# Side-chain replacements in a minibinder against a ChrR-like cupin protein

The binder covered a surface of loops on its target, a bacterial ChrR-like cupin domain-containing protein. These loops presented nonpolar side chains, exposed backbone and several charged groups.

Target sequence: MSLDRPPVPYHDLDLSEGWEQVPGGAPGVEQKMLSDVLDEEAKRGVRTRLIRFRPGTVAPDVFLHDYWEEVYLIEGTLIMGCDREGRGGSAHAAPGYACRPPGTPHGPFASPQGCLFFEIQYYA

Starting minibinder, 68 residues: MTRIERMAALHGRQLPHFDKQGLTDEQILDNLERAARRKGATDAEVARGRRLLAESIRAYNRRMGRPS

Predicted starting complex, target first:
Amino acid sequence: MSLDRPPVPYHDLDLSEGWEQVPGGAPGVEQKMLSDVLDEEAKRGVRTRLIRFRPGTVAPDVFLHDYWEEVYLIEGTLIMGCDREGRGGSAHAAPGYACRPPGTPHGPFASPQGCLFFEIQYYA
Amino acid sequence: MTRIERMAALHGRQLPHFDKQGLTDEQILDNLERAARRKGATDAEVARGRRLLAESIRAYNRRMGRPS
């Protein structure tokens, strides 16, 4: 079974503009989509994107999904395991990495100073 | 299984995690609802998801020796 993922030629990225709100995400959680052929209904494919938390962002949900997720913290600081108001938790400065198997709960998150990370989500 | 059924099942499997975090039953149900709304769930789908997860929560509370 082949992954039908179109090629994306090398190109520069502009990190100063062109961010979009993550659909259904907390205010300040933004994305730049790099490649998206993830099909949750068919349980196939892969999505890669950059995620930015604007300074002061709190993402209060606990996230659960049935695909794999790998994240690489490129810049800034991400607080993990805070309460829903962003209090407490552990602060992690870039660089950092996590690989989350399907069903691994994660969140809440906060980023008082902002952060940037690479995210790849996929079915194996 | 439908998407809402899969999401409810996934939340149900994580009840020990939510319990350890100190979330109330209603907060757990709300977490499912927000996740479903992010994926475009209708009111009917959300209502079904909340019912299924509530059943799982009651069963979990019974196993833990709590009122349900």

Initially, the binder's first helix lay against target V62, L64, H65 and P105, while its second helix directed basic side chains toward target D61 and E40. Each design was compared with its parent, the best design up to that point. All structures and effects came from computation, and none was measured experimentally.

## L10M

The modelled interface improved with L10M in the first helix, and this design became the parent. Methionine kept leucine's contacts with target L64 and H65 and also reached target D66, probably because its unbranched side chain extends farther along the loop.

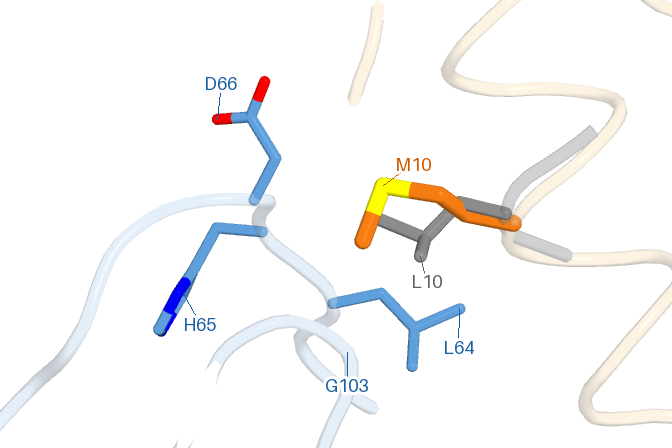
L10M beside target L64, H65, D66 and G103, with the old side chain in gray, the new one in orange and target residues in blue. Each close-up shows one of several predicted models, with close polar atoms joined by dashes; the description keeps to bonds found in a majority of the models.

## R34Y

Predicted affinity fell sharply with R34Y in the second helix. Arginine had rested against target D61 and formed a salt bridge with it, which neutral tyrosine cannot do. The variant could not be placed reliably on the target, so its contacts were unknown.

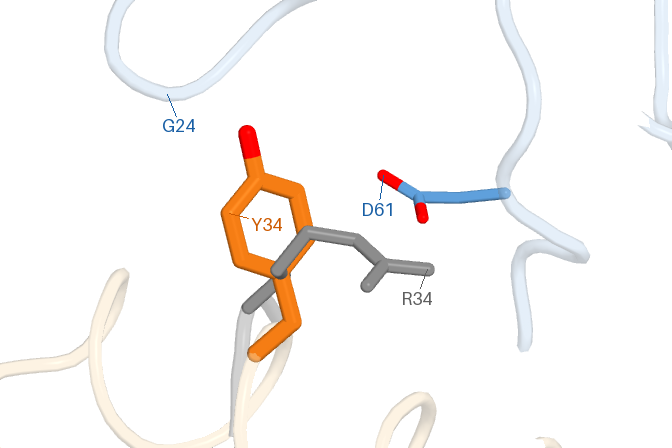
R34Y with target G24 and D61.

## Q21V

The first-helix replacement Q21V greatly increased predicted affinity and was carried forward. Glutamine had hydrogen-bonded to the backbone of target G107, whereas valine sat against target G81 and P108. Binder H17 now bonded to that backbone and touched target V62, and binder L23 met target R84. A compact nonpolar side chain may have let its neighbors settle against the loops.

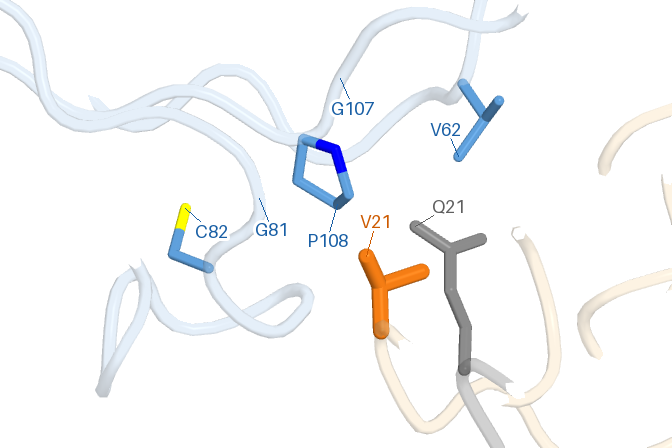
Q21V among target V62, G81, C82, G107 and P108.

## V21Y

At the same position, V21Y had a strongly negative predicted effect. No dependable binding arrangement emerged, suggesting that the aromatic ring was too large for the space valine had occupied beside target G81 and P108.

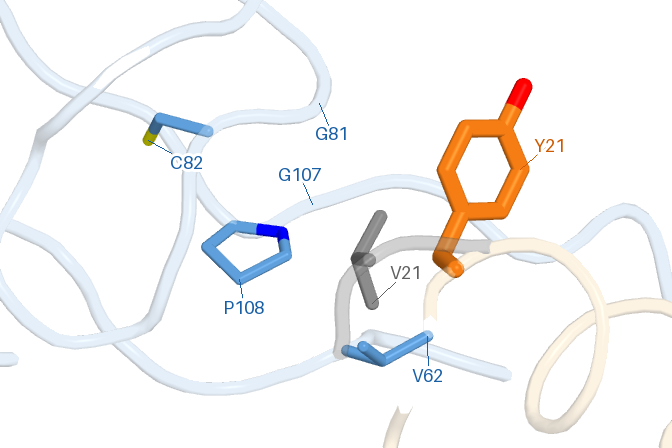
V21Y among target V62, G81, C82, G107 and P108.

## M10I

M10I was expected to hurt considerably. Isoleucine retained contact with target L64 but lost target H65 and D66. It is nonpolar like methionine, so its shorter reach and branching near the backbone were the likelier causes.

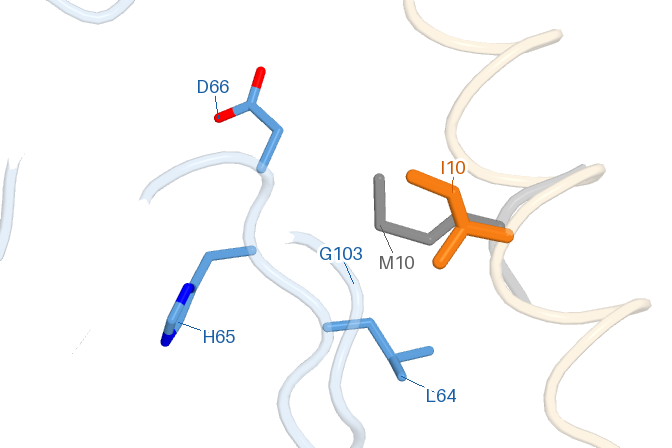
M10I beside target L64, H65, D66 and G103.

## F18Y

With F18Y in the first helix, the modelled interface deteriorated markedly. Phenylalanine had spanned target V62 and L64, but tyrosine touched only V62. The added hydroxyl, which is costly to bury without a partner, may have displaced the ring on this nonpolar patch.

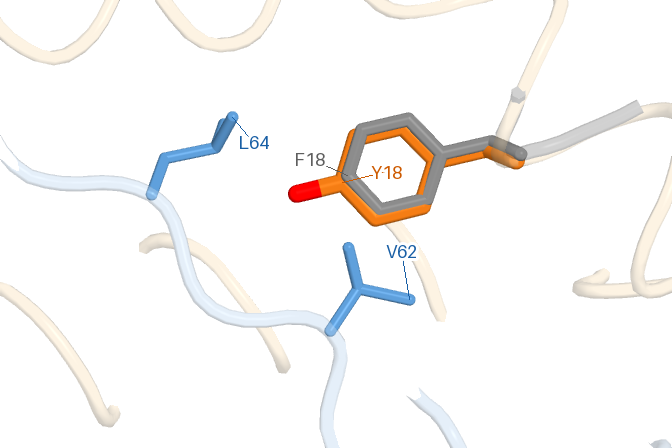
F18Y with target V62 and L64.

## V21H

V21H produced a large decrease in predicted affinity. Histidine only grazed target G81 and lost target P108. The contacts that binder H17 and L23 had gained alongside valine also disappeared, although binder R38 picked up target F63. The larger, more polar ring apparently disturbed the surrounding fit.

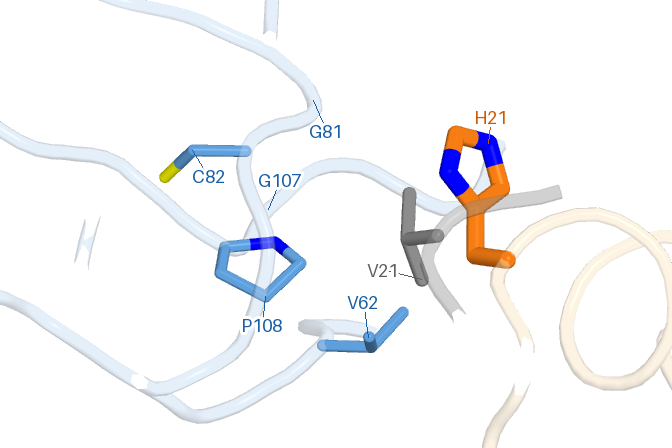
V21H among target V62, G81, C82, G107 and P108.

## L23V

The predicted effect of L23V, in the loop between the first and second helices, was negative. Both leucine and valine lay against target R84, so the contacts did not explain the difference.

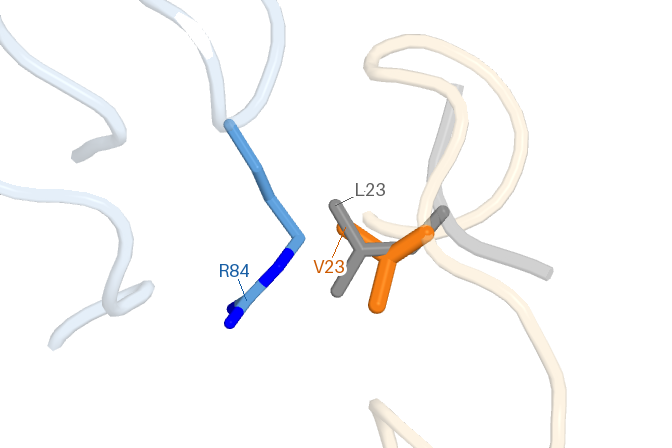
L23V beside target R84.

## N31R

Predicted affinity fell steeply with N31R in the second helix. Asparagine had touched target V62 and hydrogen-bonded to its backbone. The variant's placement was uncertain, but arginine was plausibly too long to reproduce this close interaction.

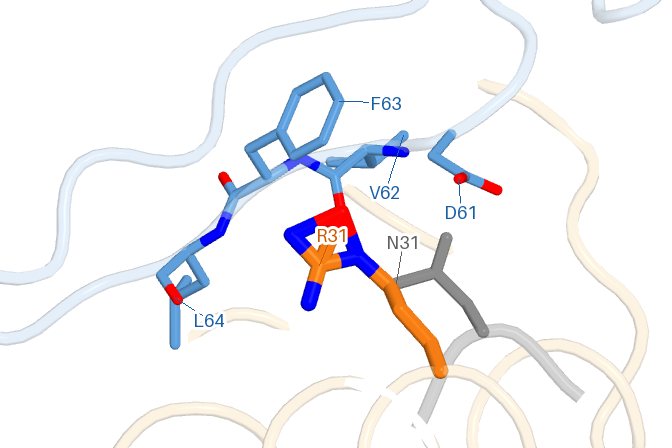
N31R with target D61, V62, F63 and L64.

## N31W

N31W was also expected to hurt severely, and it too gave no reliable complex. Tryptophan can donate a hydrogen bond, but its bulky ring probably could not approach the backbone of target V62 as asparagine had.

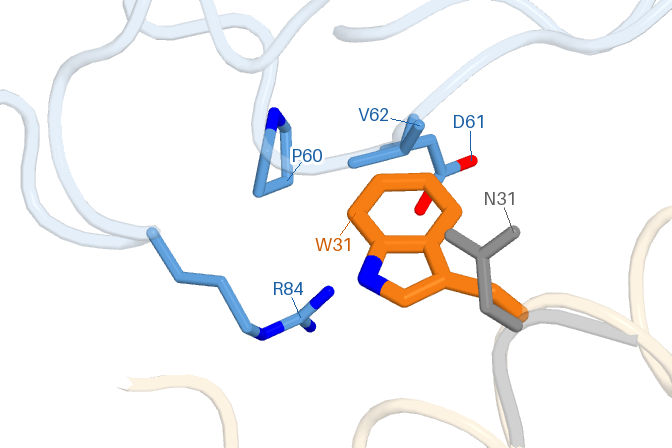
N31W, superimposed on the parent's pose, with target P60, D61, V62 and R84.

## V21T

The modelled interface deteriorated substantially with V21T. Threonine made no consistent contact with the target, binder H17 lost target V62 and G107, and binder F18 lost target L64. Threonine is close to valine in shape but has a hydroxyl in place of a methyl group, which suggested that the site beside target G81 and P108 favored nonpolar character as well as small size.

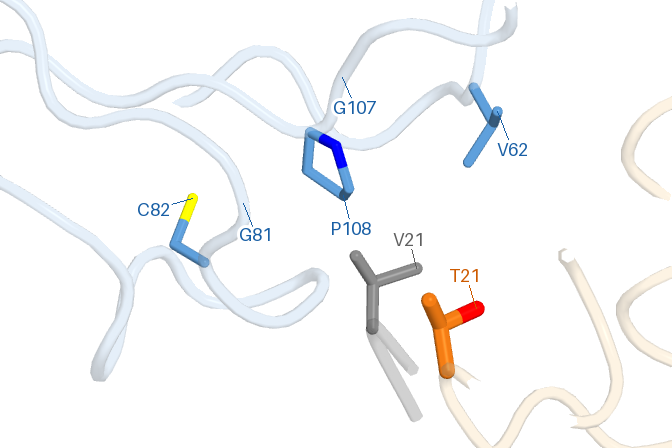
V21T among target V62, G81, C82, G107 and P108.

## Q27E

Q27E in the second helix left predicted affinity essentially unchanged, and the parent was retained. Glutamate leaned against target R84 as glutamine had, with no salt bridge appearing despite the opposite charges.

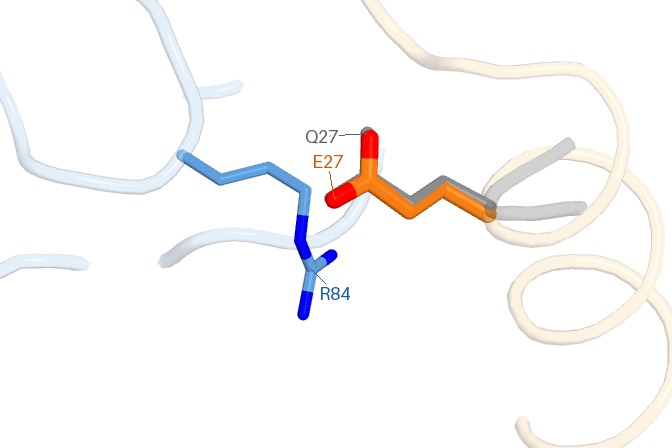
Q27E beside target R84.

## K39Y

A strongly negative predicted effect followed K39Y in the second helix. Tyrosine touched and hydrogen-bonded to target E40, and binder R34 gained packing against target D61, but lysine's salt bridge to target E40 was gone. The new contacts apparently did not compensate for the lost charge pair.

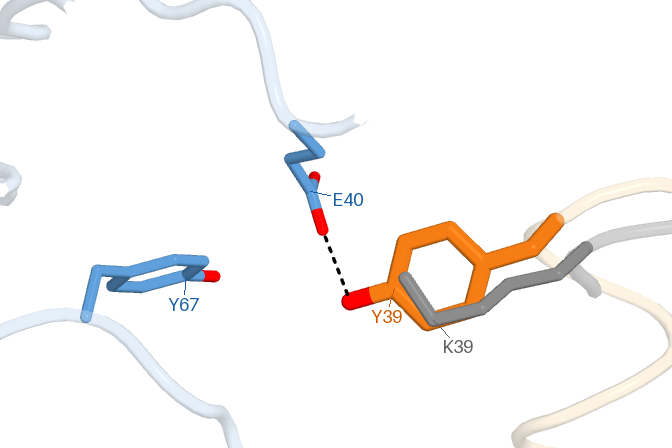
K39Y with target E40 and Y67.

## N31T

Predicted affinity decreased greatly with N31T. Threonine merely brushed target V62 and lacked the backbone hydrogen bond, perhaps because its polar group fell short. Binder R38 also lost its salt bridge to target D61. New contacts from binder M10 to target G103 and from binder L23 to target V62 did not offset these losses.

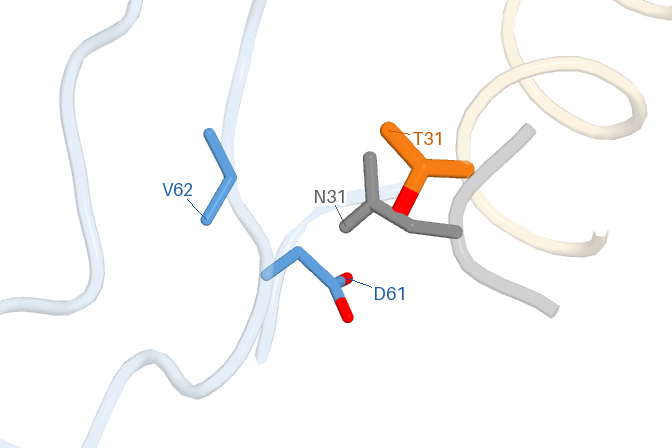
N31T with target D61 and V62.

## R34Y in the V21 parent

Repeated in the parent carrying V21, R34Y again made the modelled interface deteriorate sharply. Tyrosine scarcely reached target D61, with which arginine had formed a salt bridge. The agreement between the two backgrounds pointed to a preference for positive charge here.

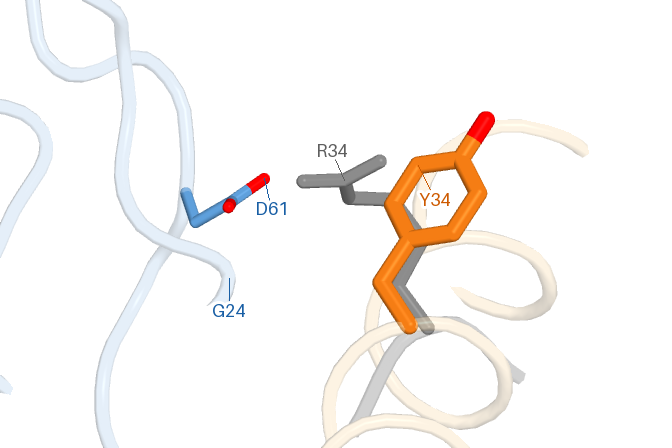
R34Y with target G24 and D61.

## Q27Y

Q27Y was expected to hurt substantially. Tyrosine preserved glutamine's contact with target R84, but binder H17, V21 and L23 lost target V62, P108 and R84, respectively. Because the similarly sized glutamate had been tolerated in place of glutamine, the ring's bulk was a likely cause.

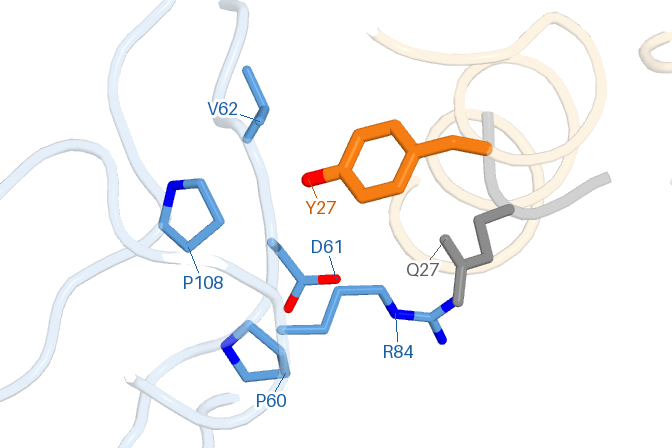
Q27Y among target P60, D61, V62, R84 and P108.

## M10L

Predicted affinity fell when M10L restored the starting residue. In this background, leucine touched target G103 and made none of methionine's contacts with target L64, H65 and D66. As with isoleucine, a branched side chain seemed less able to follow that loop.

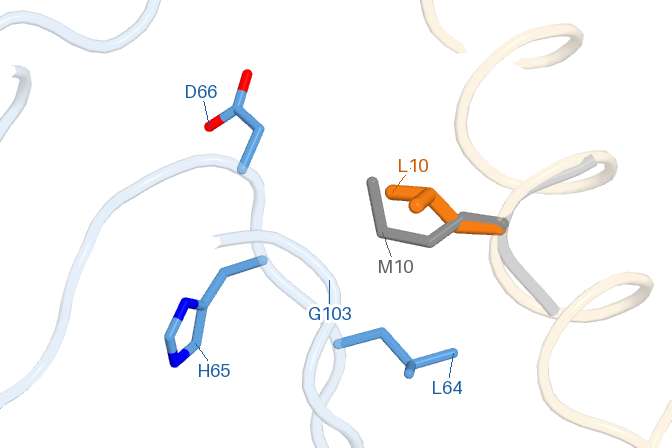
M10L beside target L64, H65, D66 and G103.

## Q14A

With Q14A in the first helix, predicted affinity rose, and the design became the parent. Alanine gave up glutamine's hydrogen bond to the backbone of target G103 but stayed against target L64 and P105. Binder M10 now reached target G103, possibly using space that glutamine had vacated.

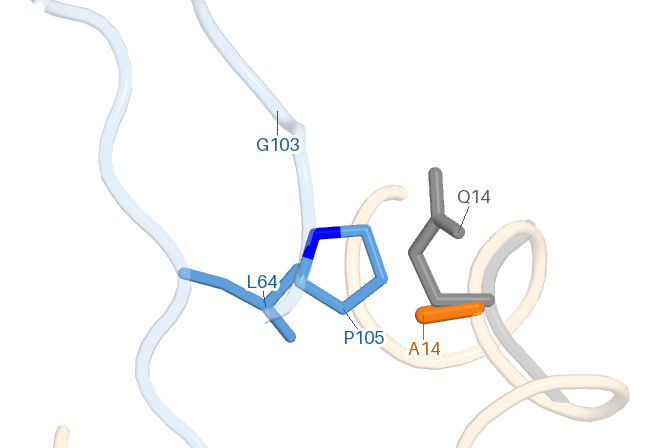
Q14A with target L64, G103 and P105.

## H17N

The predicted effect of H17N in the first helix was strongly negative. Asparagine remained against target P105 but lost histidine's contact with target V62 and its hydrogen bond to the backbone of target G107. The smaller amide probably could not bridge these loops as the ring had.

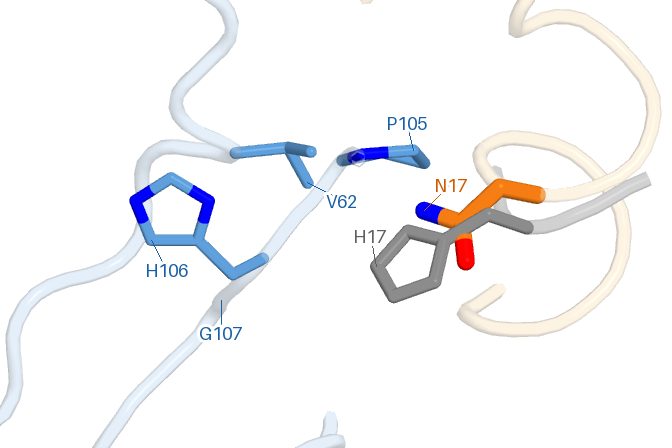
H17N with target V62, P105, H106 and G107.

## L10M, Q14A and Q21V together

The best design overall combined L10M, Q14A and Q21V. Its interface was modelled with confidence, and its predicted affinity was far above that of the starting design.

Final sequence: MTRIERMAAMHGRALPHFDKVGLTDEQILDNLERAARRKGATDAEVARGRRLLAESIRAYNRRMGRPS

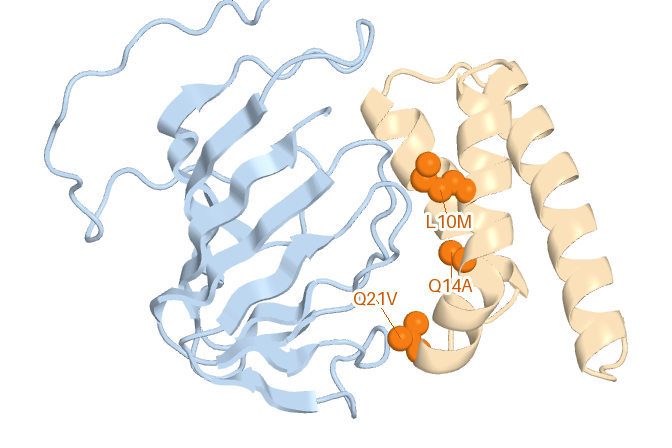
The final complex, with the target in pale blue, the binder in pale orange and side chains that differ from the start as orange spheres.

Along the binder's first helix, the predictions favored closely fitted, mostly nonpolar side chains: flexible methionine at position 10 along target L64 to D66, small alanine at 14 against target L64 and P105, phenylalanine at 18 across target V62 and L64, and compact valine at 21 beside target G81 and P108. In the following loop, leucine was preferred to valine at 23.

The favored polar contacts were hydrogen bonds from binder H17 and N31 to the backbone of target G107 and V62, respectively, and salt bridges from binder R34 to target D61 and from binder K39 to target E40. Binder R38 also paired with target D61 but was never replaced, and position 27 accepted glutamine or glutamate. The predictions argued against branching at binder position 10, added hydroxyls at 18 or 21, bulky side chains at 21, 27 or 31, shorter polar ones at 17 or 31, and exchanging the positive charge at 34 or 39 for tyrosine.